The most distinctive feature of this binding site is a proline on an exposed loop of the target, a rigid, greasy knob flanked by polar and charged residues. The target is a CinA domain protein from Alphaproteobacteria, and the binder is a 92-residue minibinder built from helices. Structures and outcomes alike are computed by a structure prediction model, and no experiment has confirmed them.

Target sequence: MFPPDIEASAARIVAKLRAGHLKVATAESCTGGLIAGAITSIAGSSDVFDQGFVTYANSAKTAMIGVDAGLLEDHGAVSAEVGRAMAEGALKTASADVAVAVTGIAGPGGAMPGKPVGLVFIGLASRQTPTHVQRFEFGDIGRDGVRLATVREALRLLERAGE

Starting binder sequence: QKKVTKEEFEELLKLYFKVADADKKSALEKLKKLKEKLKELGIKVKVPNRKYKKPKDENESEEVQQWKLEYRKGLTEGFAISEYLWKLYQKQ

The predicted pose of the binder on its target:
């Protein structure tokens, strides 16, 4: 179902979260649920995966995980501020121990001034560390390319959680 | 910049999570306490200069509109503080 490297990364994440007795939640926009899909493709993931939110529309970000509508107005959905709010909202709503959120522009359309295709923000929120957001510029590597690159980096951040 | 002791960092982190766990109504008060502690420690966190746009709902009172402005500013401040604390966490 997923590329072997993504499956391997997901397997390591499931193992690490199980070892730490931690639950994970996801909030996804541009990836459409692929991060949750990658995690749940691993046998035993039910021990660690709490729930995933697919907040594709801006109104869904507010309704499902409490992203402030003013943040969306002030910064747009593809922004560090919204990526942070999505991660924190997923963490709080799911009652998880760690949450990863992604928002970005997979293309081929959707670019804006200062926000090219391939721009993605990935937020990591947890009960043990301050929320962190990382900016990625993957470039115009195709819609599937941006989505899969986003999955890879989100799983990488989850792997480092709790360090 | 300022050297932060392990005990000071842990206190900042405790106050940070009080803000993170607060409901919307109490979040600004919790943020104020975190900001006061940062100031006490001589820590200045750069906050991006963002302007609140006019309210979306014309039926809202001026009090609600002002609170929304303050809340949005607080979210921006909280973002800046969380990144500062994340960097400190990485050094621990």
């Amino acid at each position: 179902m997923f590329p072997p490297d993504i499956e391997a990364s997901a397997a390591r994440i499931v193992a690490k979260l199980r070892a730490g007795h931690l639950k994970v939640a996801t909030a996804e926009s541009c990836t459409g649920g692929l991060i949750a899909g990658a995690i749940t493709s691993i046998a035993g993931s039910s021990d660690v995966f709490d729930q995933g939110f697919v907040t594709y529309a801006n109104s869904a970000k507010t309704a499902m995980i409490g992203v402030d509508a003013g943040l969306l107005e002030d910064h747009g959905a593809v922004s560090a501020e919204v990526g942070r709010a999505m991660a924190e909202g997923a963490l709080k709503t799911a009652s998880a121990d760690v949450a990863v959120a992604v928002t970005g522009i997979a293309g081929p359309g959707g670019a804006m001034p200062g926000k090219p295709v391939g721009l993605v923000f990935i937020g990591l929120a947890s009960r043990q560390t301050p929320t962190h957001v990382q900016r990625f510029e993957f470039g115009d590597i195709g819609r599937d390319g941006v989505r899969l690159a986003t999955v890879r980096e989100a799983l990488r951040l989850l792997e480092r959680a709790g360090e | 910049q300022k050297k932060v002791t392990k005990e000071e960092f842990e206190e900042l982190l405790k106050l940070y999570f009080k803000v993170a766990d607060a409901d919307k109504k109490s979040a600004l008060e919790k943020l104020k306490k975190l900001k006061e502690k940062l100031k006490e420690l001589g820590i200045k966190v750069k906050v991006p200069n963002r302007k609140y746009k006019k309210p979306k709902d014309e039926n809202e009172s001026e009090e609600v509109q002002q609170w929304k402005l303050e809340y949005r500013k607080g979210l921006t401040e909280g973002f800046a503080i969380s990144e500062y604390l994340w960097k400190l966490y990485q050094k621990q």

Where does the starting design sit? The proline is the target's P130, in a loop running from R127 to T131. In the model, the binder's L13, Y16, L85 and W86 all pack against it. Nearby, the binder's E83 pairs with the target's R84 and also reaches H132 and V133. Further along, the target shows an acidic patch, E73 and D74, next to H75. The binder's R72 forms a salt bridge with D74, while its loop residues R50 and K53 cover H75 and E73. Each question below tests changes against the parent sequence, meaning the best design so far.

Is the R50T, T76N variant predicted to bind the target more strongly? R50 is in a loop and T76 is on helix 3, both near the target's H75.

Result: No, it appears comparable, and the parent sequence stays. R50 starts with hydrogen bonds to H75 and to the backbone of D74, and T50 keeps only packing on H75. In exchange, N76 gains a hydrogen bond to H75 where T76 made only slight contact. One polar contact may roughly offset the other.

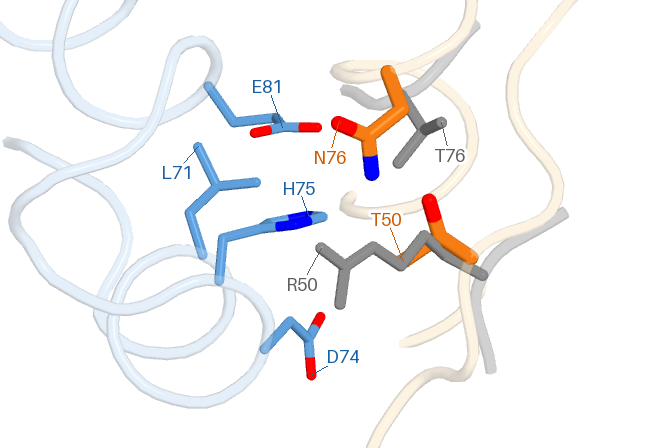
Close-up of R50T and T76N with the target's L71, D74, H75 and E81; the old side chain is gray, the new one orange and the target blue. Each close-up shows one of several predicted models, with close polar atoms joined by dashes; a bond that most other predictions lack is treated as absent in the text.

Is Y16G, L85V something I'd regret ordering, binding-wise? Y16 is on helix 1 and L85 on helix 3, and both face P130.

Result: Probably; predicted binding gets far worse, and the parent sequence stays. Y16 packs on P130 and hydrogen-bonds to E88, to T131 and to the backbone of T131. L85 adds more packing on P130. With both changed, the model no longer places the binder reliably, so there are no new contacts to read. Glycine has no side chain to replace what tyrosine does, which likely matters, though the pair doesn't isolate it from L85V.

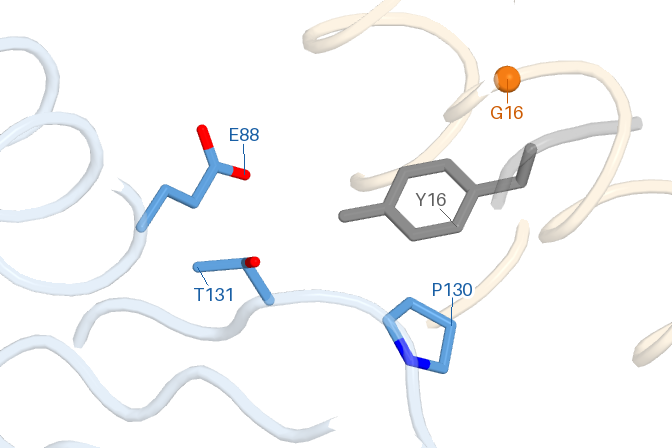
Close-up of Y16G, laid onto the earlier design's pose, with the target's E88, P130 and T131.

Is the R72Q, W86F variant worse at binding than the parent sequence? Both residues are on helix 3, R72 by the acidic patch and W86 by the proline loop.

Result: Yes, it is predicted to be worse, and the parent sequence stays. R72 packs on G70 and forms a salt bridge with D74, whereas Q72 only grazes that area. W86 packs on T129, P130 and H132 and hydrogen-bonds to H132, whereas F86 packs on H132 alone. A likely reason is that glutamine has no charge to offer D74 and phenylalanine is smaller than tryptophan, but the two effects can't be separated here.

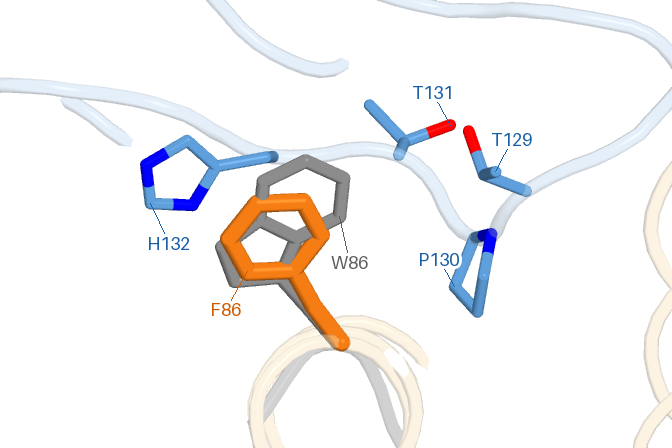
Close-up of W86F with the target's T129, P130, T131 and H132.

If we make A20R and F79Y, do we lose affinity? A20 is on helix 1, near the target's K92, and F79 is on helix 3, against R84.

Result: No, we are predicted to gain it, and both changes carry forward into a new parent sequence. A20 offers only a backbone hydrogen bond to K92. R20 gives that up but packs on E88 and hydrogen-bonds to T131 and to the backbones of S126 and T129. F79 packs on R84 alone, while Y79 packs on L71, E81 and R84. R50 loses its hydrogen bond to the backbone of D74 along the way. Arginine's length and positive charge plausibly suit a spot beside E88, but neither change was tried alone.

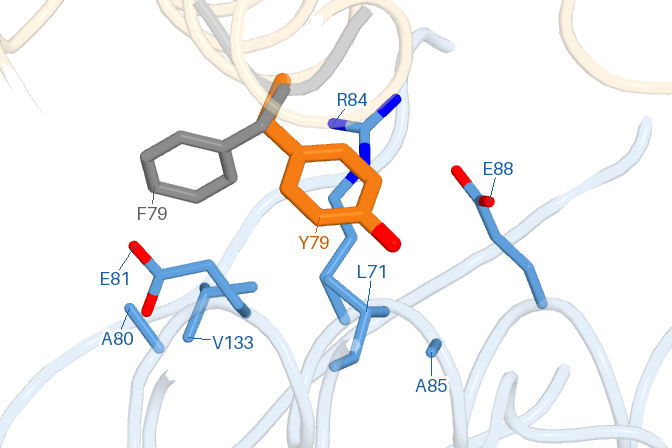
Close-up of F79Y with the target's L71, A80, E81, R84, A85, E88 and V133.

Does G78L, Y89R leave the binding affinity of the binder intact? Both positions are on helix 3, with Y89 near its end, by the proline loop.

Result: No, affinity is actually predicted to increase, and both changes carry forward. The contacts don't explain why. Neither G78 nor L78 holds a steady contact with the target. Y89 packs on T129 and P130, and R89 keeps only the T129 part. The gain therefore belongs to the pair, without a clear cause.

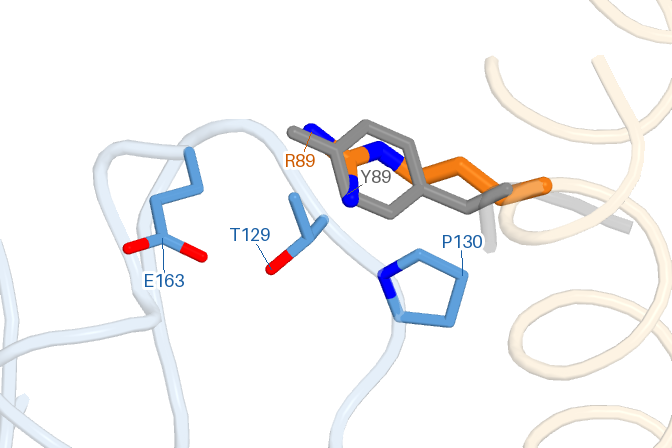
Close-up of Y89R with the target's T129, P130 and E163.

Can I order K46E, E58K without worrying about losing binding? Both residues are in a loop, and the two changes swap a positive and a negative charge.

Result: Yes, predicted binding should hold steady, and the parent sequence stays. Neither position has a steady target contact before or after. With the binder's net charge unchanged and no partner nearby, there is little here for the target to notice.

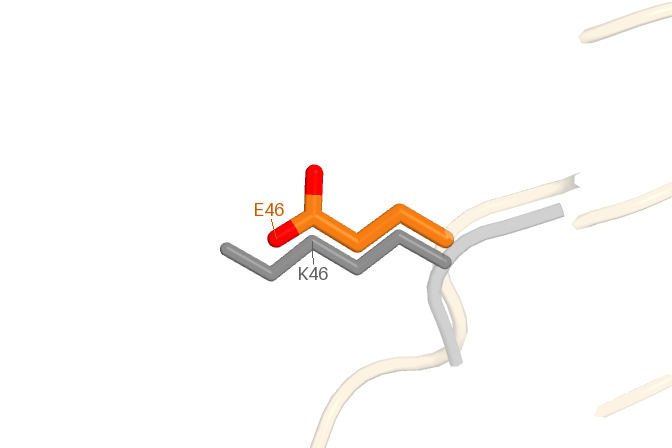
Close-up of K46E, where no target residue is close enough to be drawn.

Is the L13N, T76R variant predicted to bind the target more strongly? L13 is on helix 1, over P130, and T76 is on helix 3, near H75.

Result: No, it appears to bind more weakly, and the parent sequence stays. L13 packs on P130, and N13 hardly reaches it. R76 makes only a glancing contact with H75, though R72 picks up a salt bridge with E73. A polar asparagine is probably a poor match for a greasy proline, but T76R may share the blame.

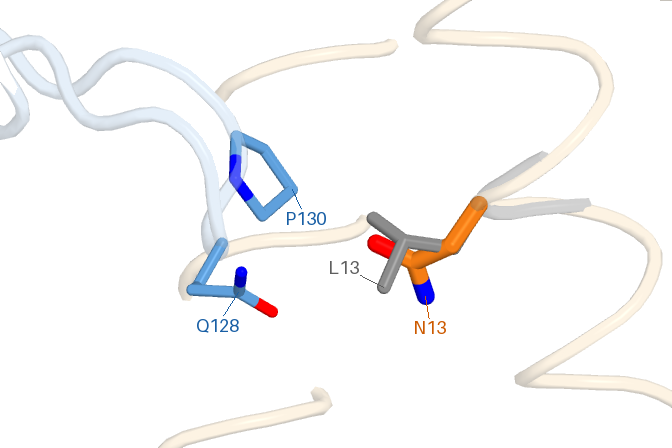
Close-up of L13N with the target's Q128 and P130.

Is F17H, K53R something I'd regret ordering, binding-wise? F17 is on helix 1, against the proline loop, and K53 is in the binder's loop by the acidic patch.

Result: Probably; predicted binding gets worse, and the parent sequence stays. F17 packs on R127, Q128 and T129. H17 keeps packing on the last two and adds hydrogen bonds to the backbones of R127 and T129. K53 packs on E73, hydrogen-bonds to its backbone and makes a backbone hydrogen bond to D74; R53 keeps only the last of these. Histidine's smaller, more polar ring may cover the loop less well, even with its new hydrogen bonds.

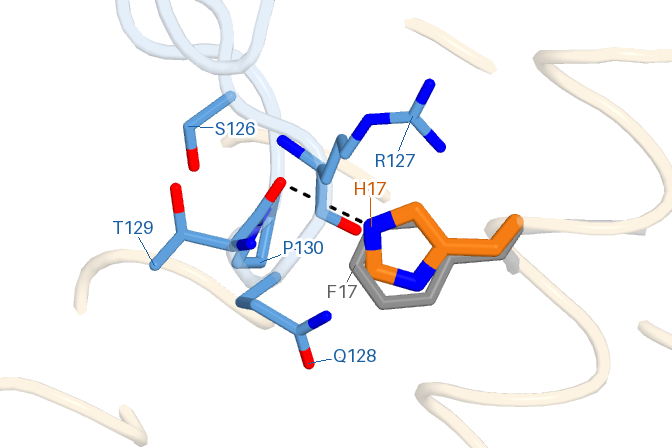
Close-up of F17H with the target's S126, R127, Q128, T129 and P130.

Is the Y16F, L85Y variant worse at binding than the parent sequence? This pair returns to the two residues that face P130 from helices 1 and 3.

Result: Yes, it is predicted to be far worse, and the parent sequence stays. F16 still packs on P130 but loses the hydrogen bonds Y16 makes to T131 and its backbone. Y85 packs on P130 just as L85 does. R20 also loses its hydrogen bond to T131, and Y52 its packing on D74. Phenylalanine is tyrosine without the hydroxyl, so the missing polar contacts are a plausible cause, with the bulkier Y85 a possible contributor.

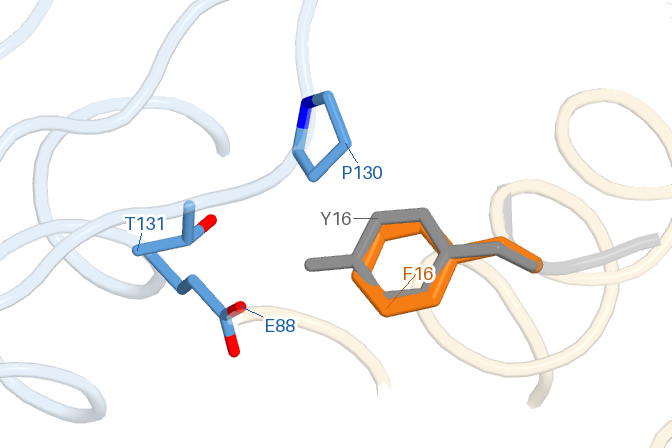
Close-up of Y16F with the target's E88, P130 and T131.

If we make Y16R and E83V, do we lose affinity? Y16 sits over P130, and E83, on helix 3, pairs with the target's R84.

Result: Yes, affinity is predicted to fall a long way, and the parent sequence stays. Y16 brings its packing on P130 and its hydrogen bonds to T131. E83 brings a salt bridge with R84 and hydrogen bonds to H132 and the backbone of V133. With both replaced, the model settles on no dependable placement. Valine can't supply the negative charge that R84 pairs with, and arginine lacks tyrosine's aromatic ring; which loss weighs more is unknown.

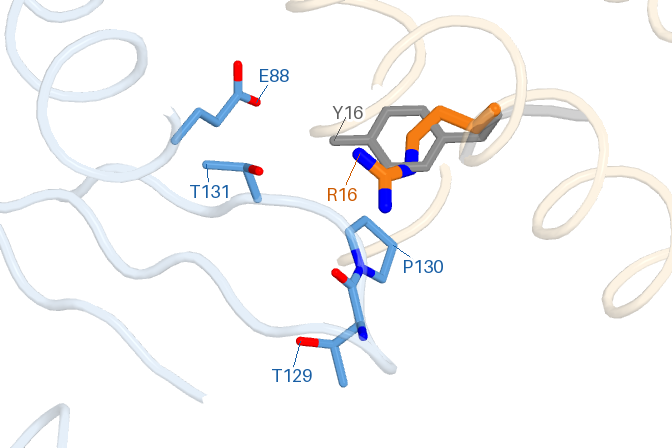
Close-up of Y16R, laid onto the earlier design's pose, with the target's E88, T129, P130 and T131.

Does K53I, S82V leave the binding affinity of the binder intact? K53 is in the loop by E73, and S82 is on helix 3, near R84 and T131.

Result: No, affinity is predicted to drop, and the parent sequence stays. I53 keeps its packing on E73 and the backbone hydrogen bond to D74 but loses the side chain's hydrogen bond to the backbone of E73. S82 hydrogen-bonds to R84 and to the backbone of T131, while V82 only packs on R84, P130 and T131. Elsewhere some contacts appear and others vanish. Both changes swap a polar side chain for a greasy one in polar surroundings, which may be the cost.

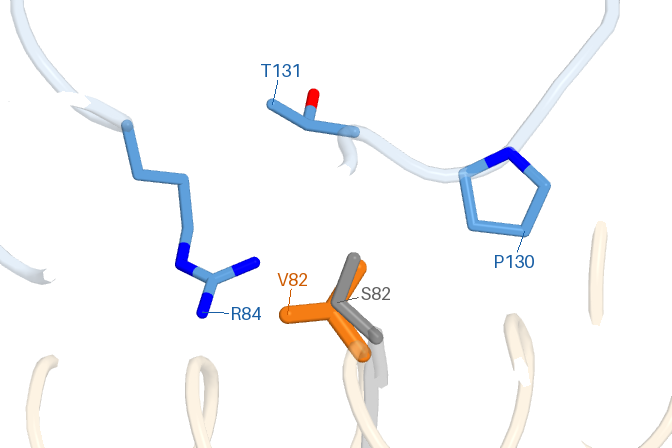
Close-up of S82V with the target's R84, P130 and T131.

Can I order K53R, R89Q without worrying about losing binding? K53 faces the acidic patch, and R89 packs on T129.

Result: Yes, predicted binding should hold steady, and the parent sequence stays. R53 still packs on E73 and keeps the backbone hydrogen bond to D74. Q89 still packs on T129 and adds a hydrogen bond to the backbone of Q128. K53R looks tolerable in this pair, which shifts suspicion for the earlier F17H, K53R loss towards F17H.

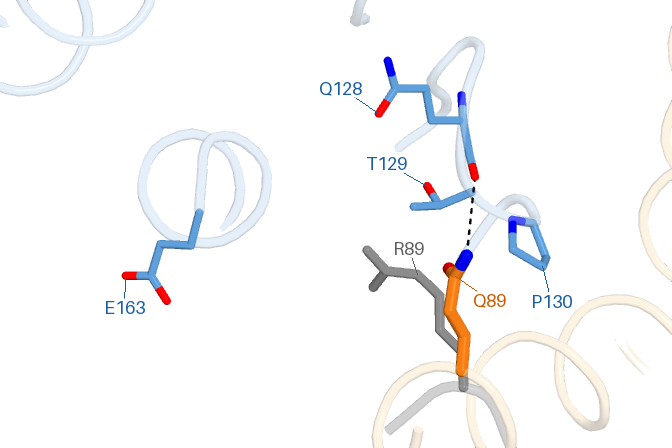
Close-up of R89Q with the target's Q128, T129, P130 and E163.

Is the L75V, R89M variant predicted to bind the target more strongly? L75 is on helix 3, against the target's L71, and R89 is further along the same helix.

Result: No, it appears comparable, and the parent sequence stays. V75 still packs on L71, and M89 packs on P130 as well as T129. R50, Y52 and T76 also pick up contacts with E81 or H75, yet no predicted gain follows. Valine is greasy like leucine, so the match with L71 probably survives.

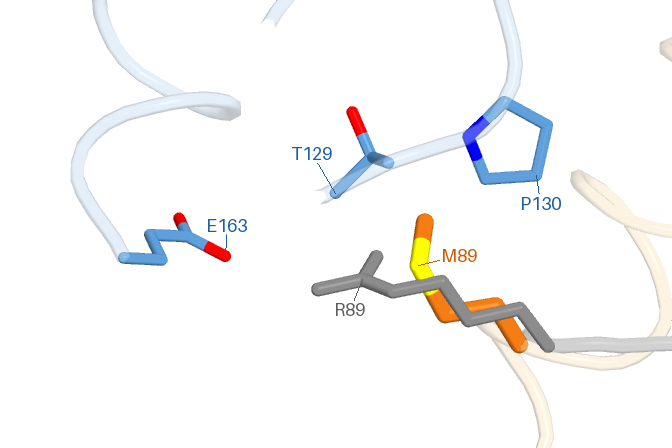
Close-up of R89M with the target's T129, P130 and E163.

Is L13F, Y52N something I'd regret ordering, binding-wise? L13 packs on P130, and Y52 is a loop residue that packs on D74.

Result: Probably; predicted binding gets worse, and the parent sequence stays. F13 still packs on P130, but N52 makes only faint contact with D74 and H75. R50 also loses its packing on H75, and R72 trades a hydrogen bond to the backbone of G70 for a salt bridge with E73. The smaller asparagine may leave that side less well covered, though F13's extra bulk can't be ruled out.

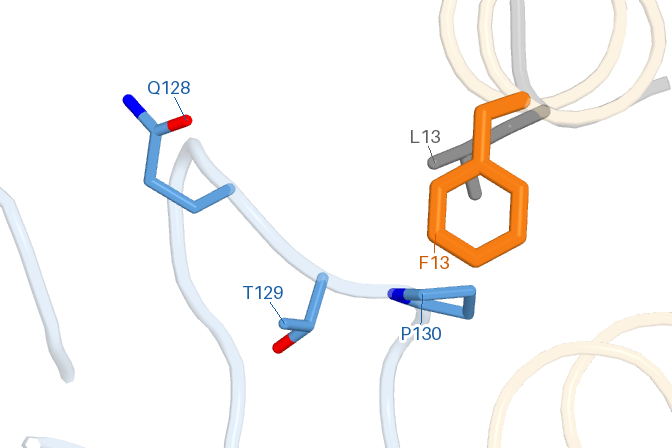
Close-up of L13F with the target's Q128, T129 and P130.

Is the Y16F, R89V variant worse at binding than the parent sequence? Y16F appears again, now with a different partner.

Result: Yes, it is predicted to be worse, and the parent sequence stays. F16 again keeps P130 and loses the hydrogen bonds to T131 and its backbone. V89 packs on P130 instead of T129. Y16F has now been in two losing pairs, which strengthens the case that the tyrosine's hydroxyl matters, although it was never tested alone.

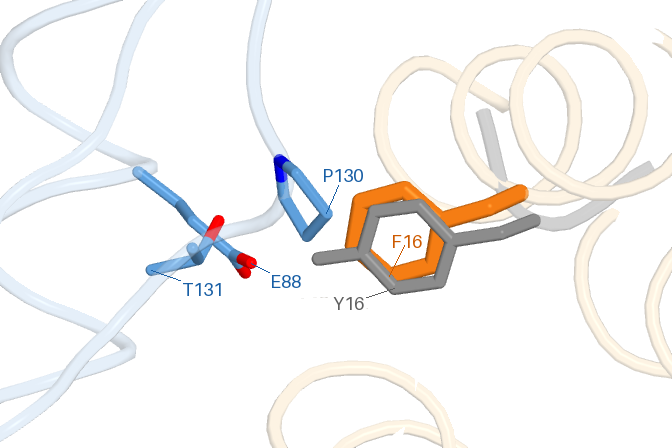
Close-up of Y16F with the target's E88, P130 and T131.

If we make K53E and Y71L, do we lose affinity? K53 lies by E73 and D74, and Y71 is at the start of helix 3, near D68.

Result: Yes, affinity is predicted to fall, and the parent sequence stays. E53 loses every steady contact K53 makes. Y71 has only a slight contact with D68 to lose, and L71 loses it. R72 gains a salt bridge with E73 but drops its hydrogen bond to the backbone of G70. An acidic side chain facing two acidic residues should be repelled, which is the likeliest reason.

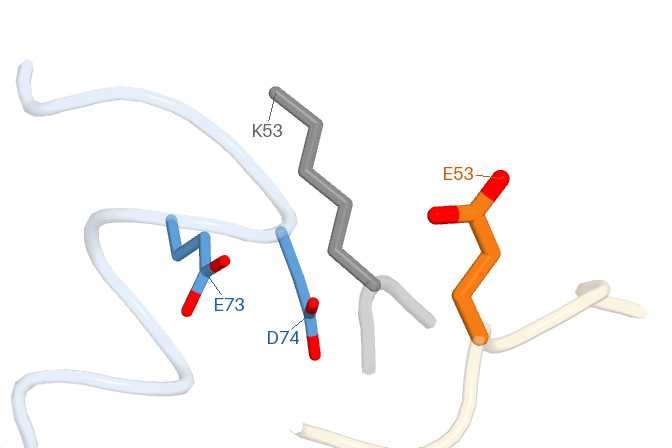
Close-up of K53E with the target's E73 and D74.

Does K51N, K53H leave the binding affinity of the binder intact? Both are loop residues beside the acidic patch.

Result: Yes, affinity is predicted to stay intact, and the parent sequence is unchanged. N51 touches D74 and H75 only lightly, much as K51 touches D74. H53 keeps its packing on E73 and the backbone hydrogen bond to D74, losing just the side chain's hydrogen bond to the backbone of E73. Histidine is still polar and brings no negative charge, which probably helps it fit here.

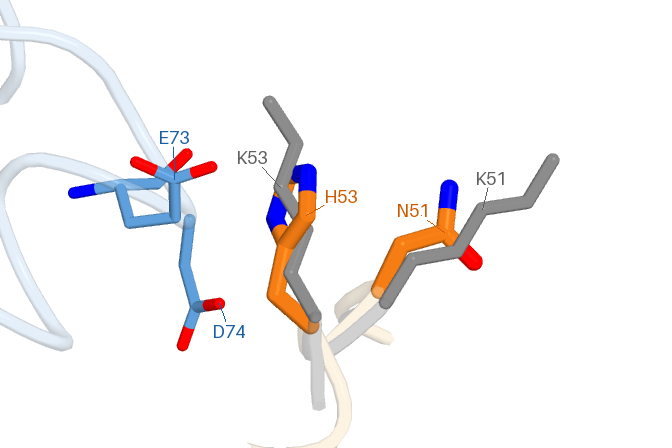
Close-up of K53H and K51N with the target's E73 and D74.

Which sequence comes out best? It is the starting design with A20R, F79Y, G78L and Y89R, and its binding is predicted to be far stronger than the start's.

Final binder sequence: QKKVTKEEFEELLKLYFKVRDADKKSALEKLKKLKEKLKELGIKVKVPNRKYKKPKDENESEEVQQWKLEYRKGLTELYAISEYLWKLRQKQ

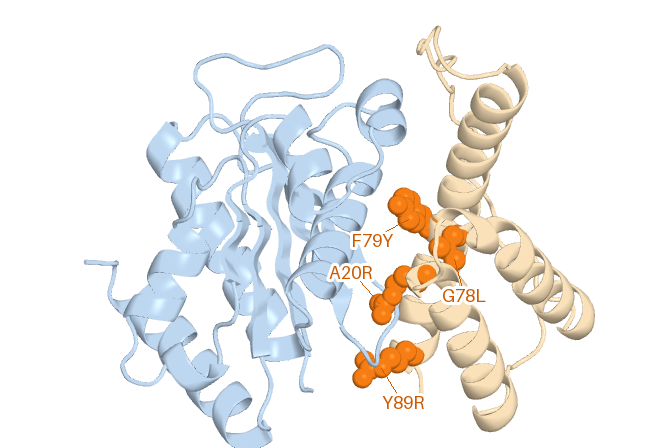
The whole final complex, with the target pale blue, the binder pale orange and the side chains that differ from the start shown as orange spheres.

So what does this target want from a binder? Around P130, the predictions favor a tyrosine at position 16, which packs on the proline and hydrogen-bonds to T131; glycine, phenylalanine and arginine all appear in losing pairs. They also favor leucine at 13, tryptophan at 86 and phenylalanine at 17, though each alternative was tested alongside another change.

Facing the acidic patch, they favor arginine at 72 to pair with D74. Position 53 accepts lysine, arginine or histidine in pairs that hold steady, while glutamate there looks unwise. Against R84, they favor glutamate at 83 and a polar serine at 82, again with the doubt that comes from paired changes. Arginine at 20 and tyrosine at 79 are favored together, as are leucine at 78 and arginine at 89.

Where is there freedom? Position 89 also accepts glutamine or methionine, 75 accepts valine, and the charges at 46 and 58 can be swapped. What the predictions advise against is stripping the aromatic and polar groups around P130 and T131, or putting negative charge beside E73 and D74.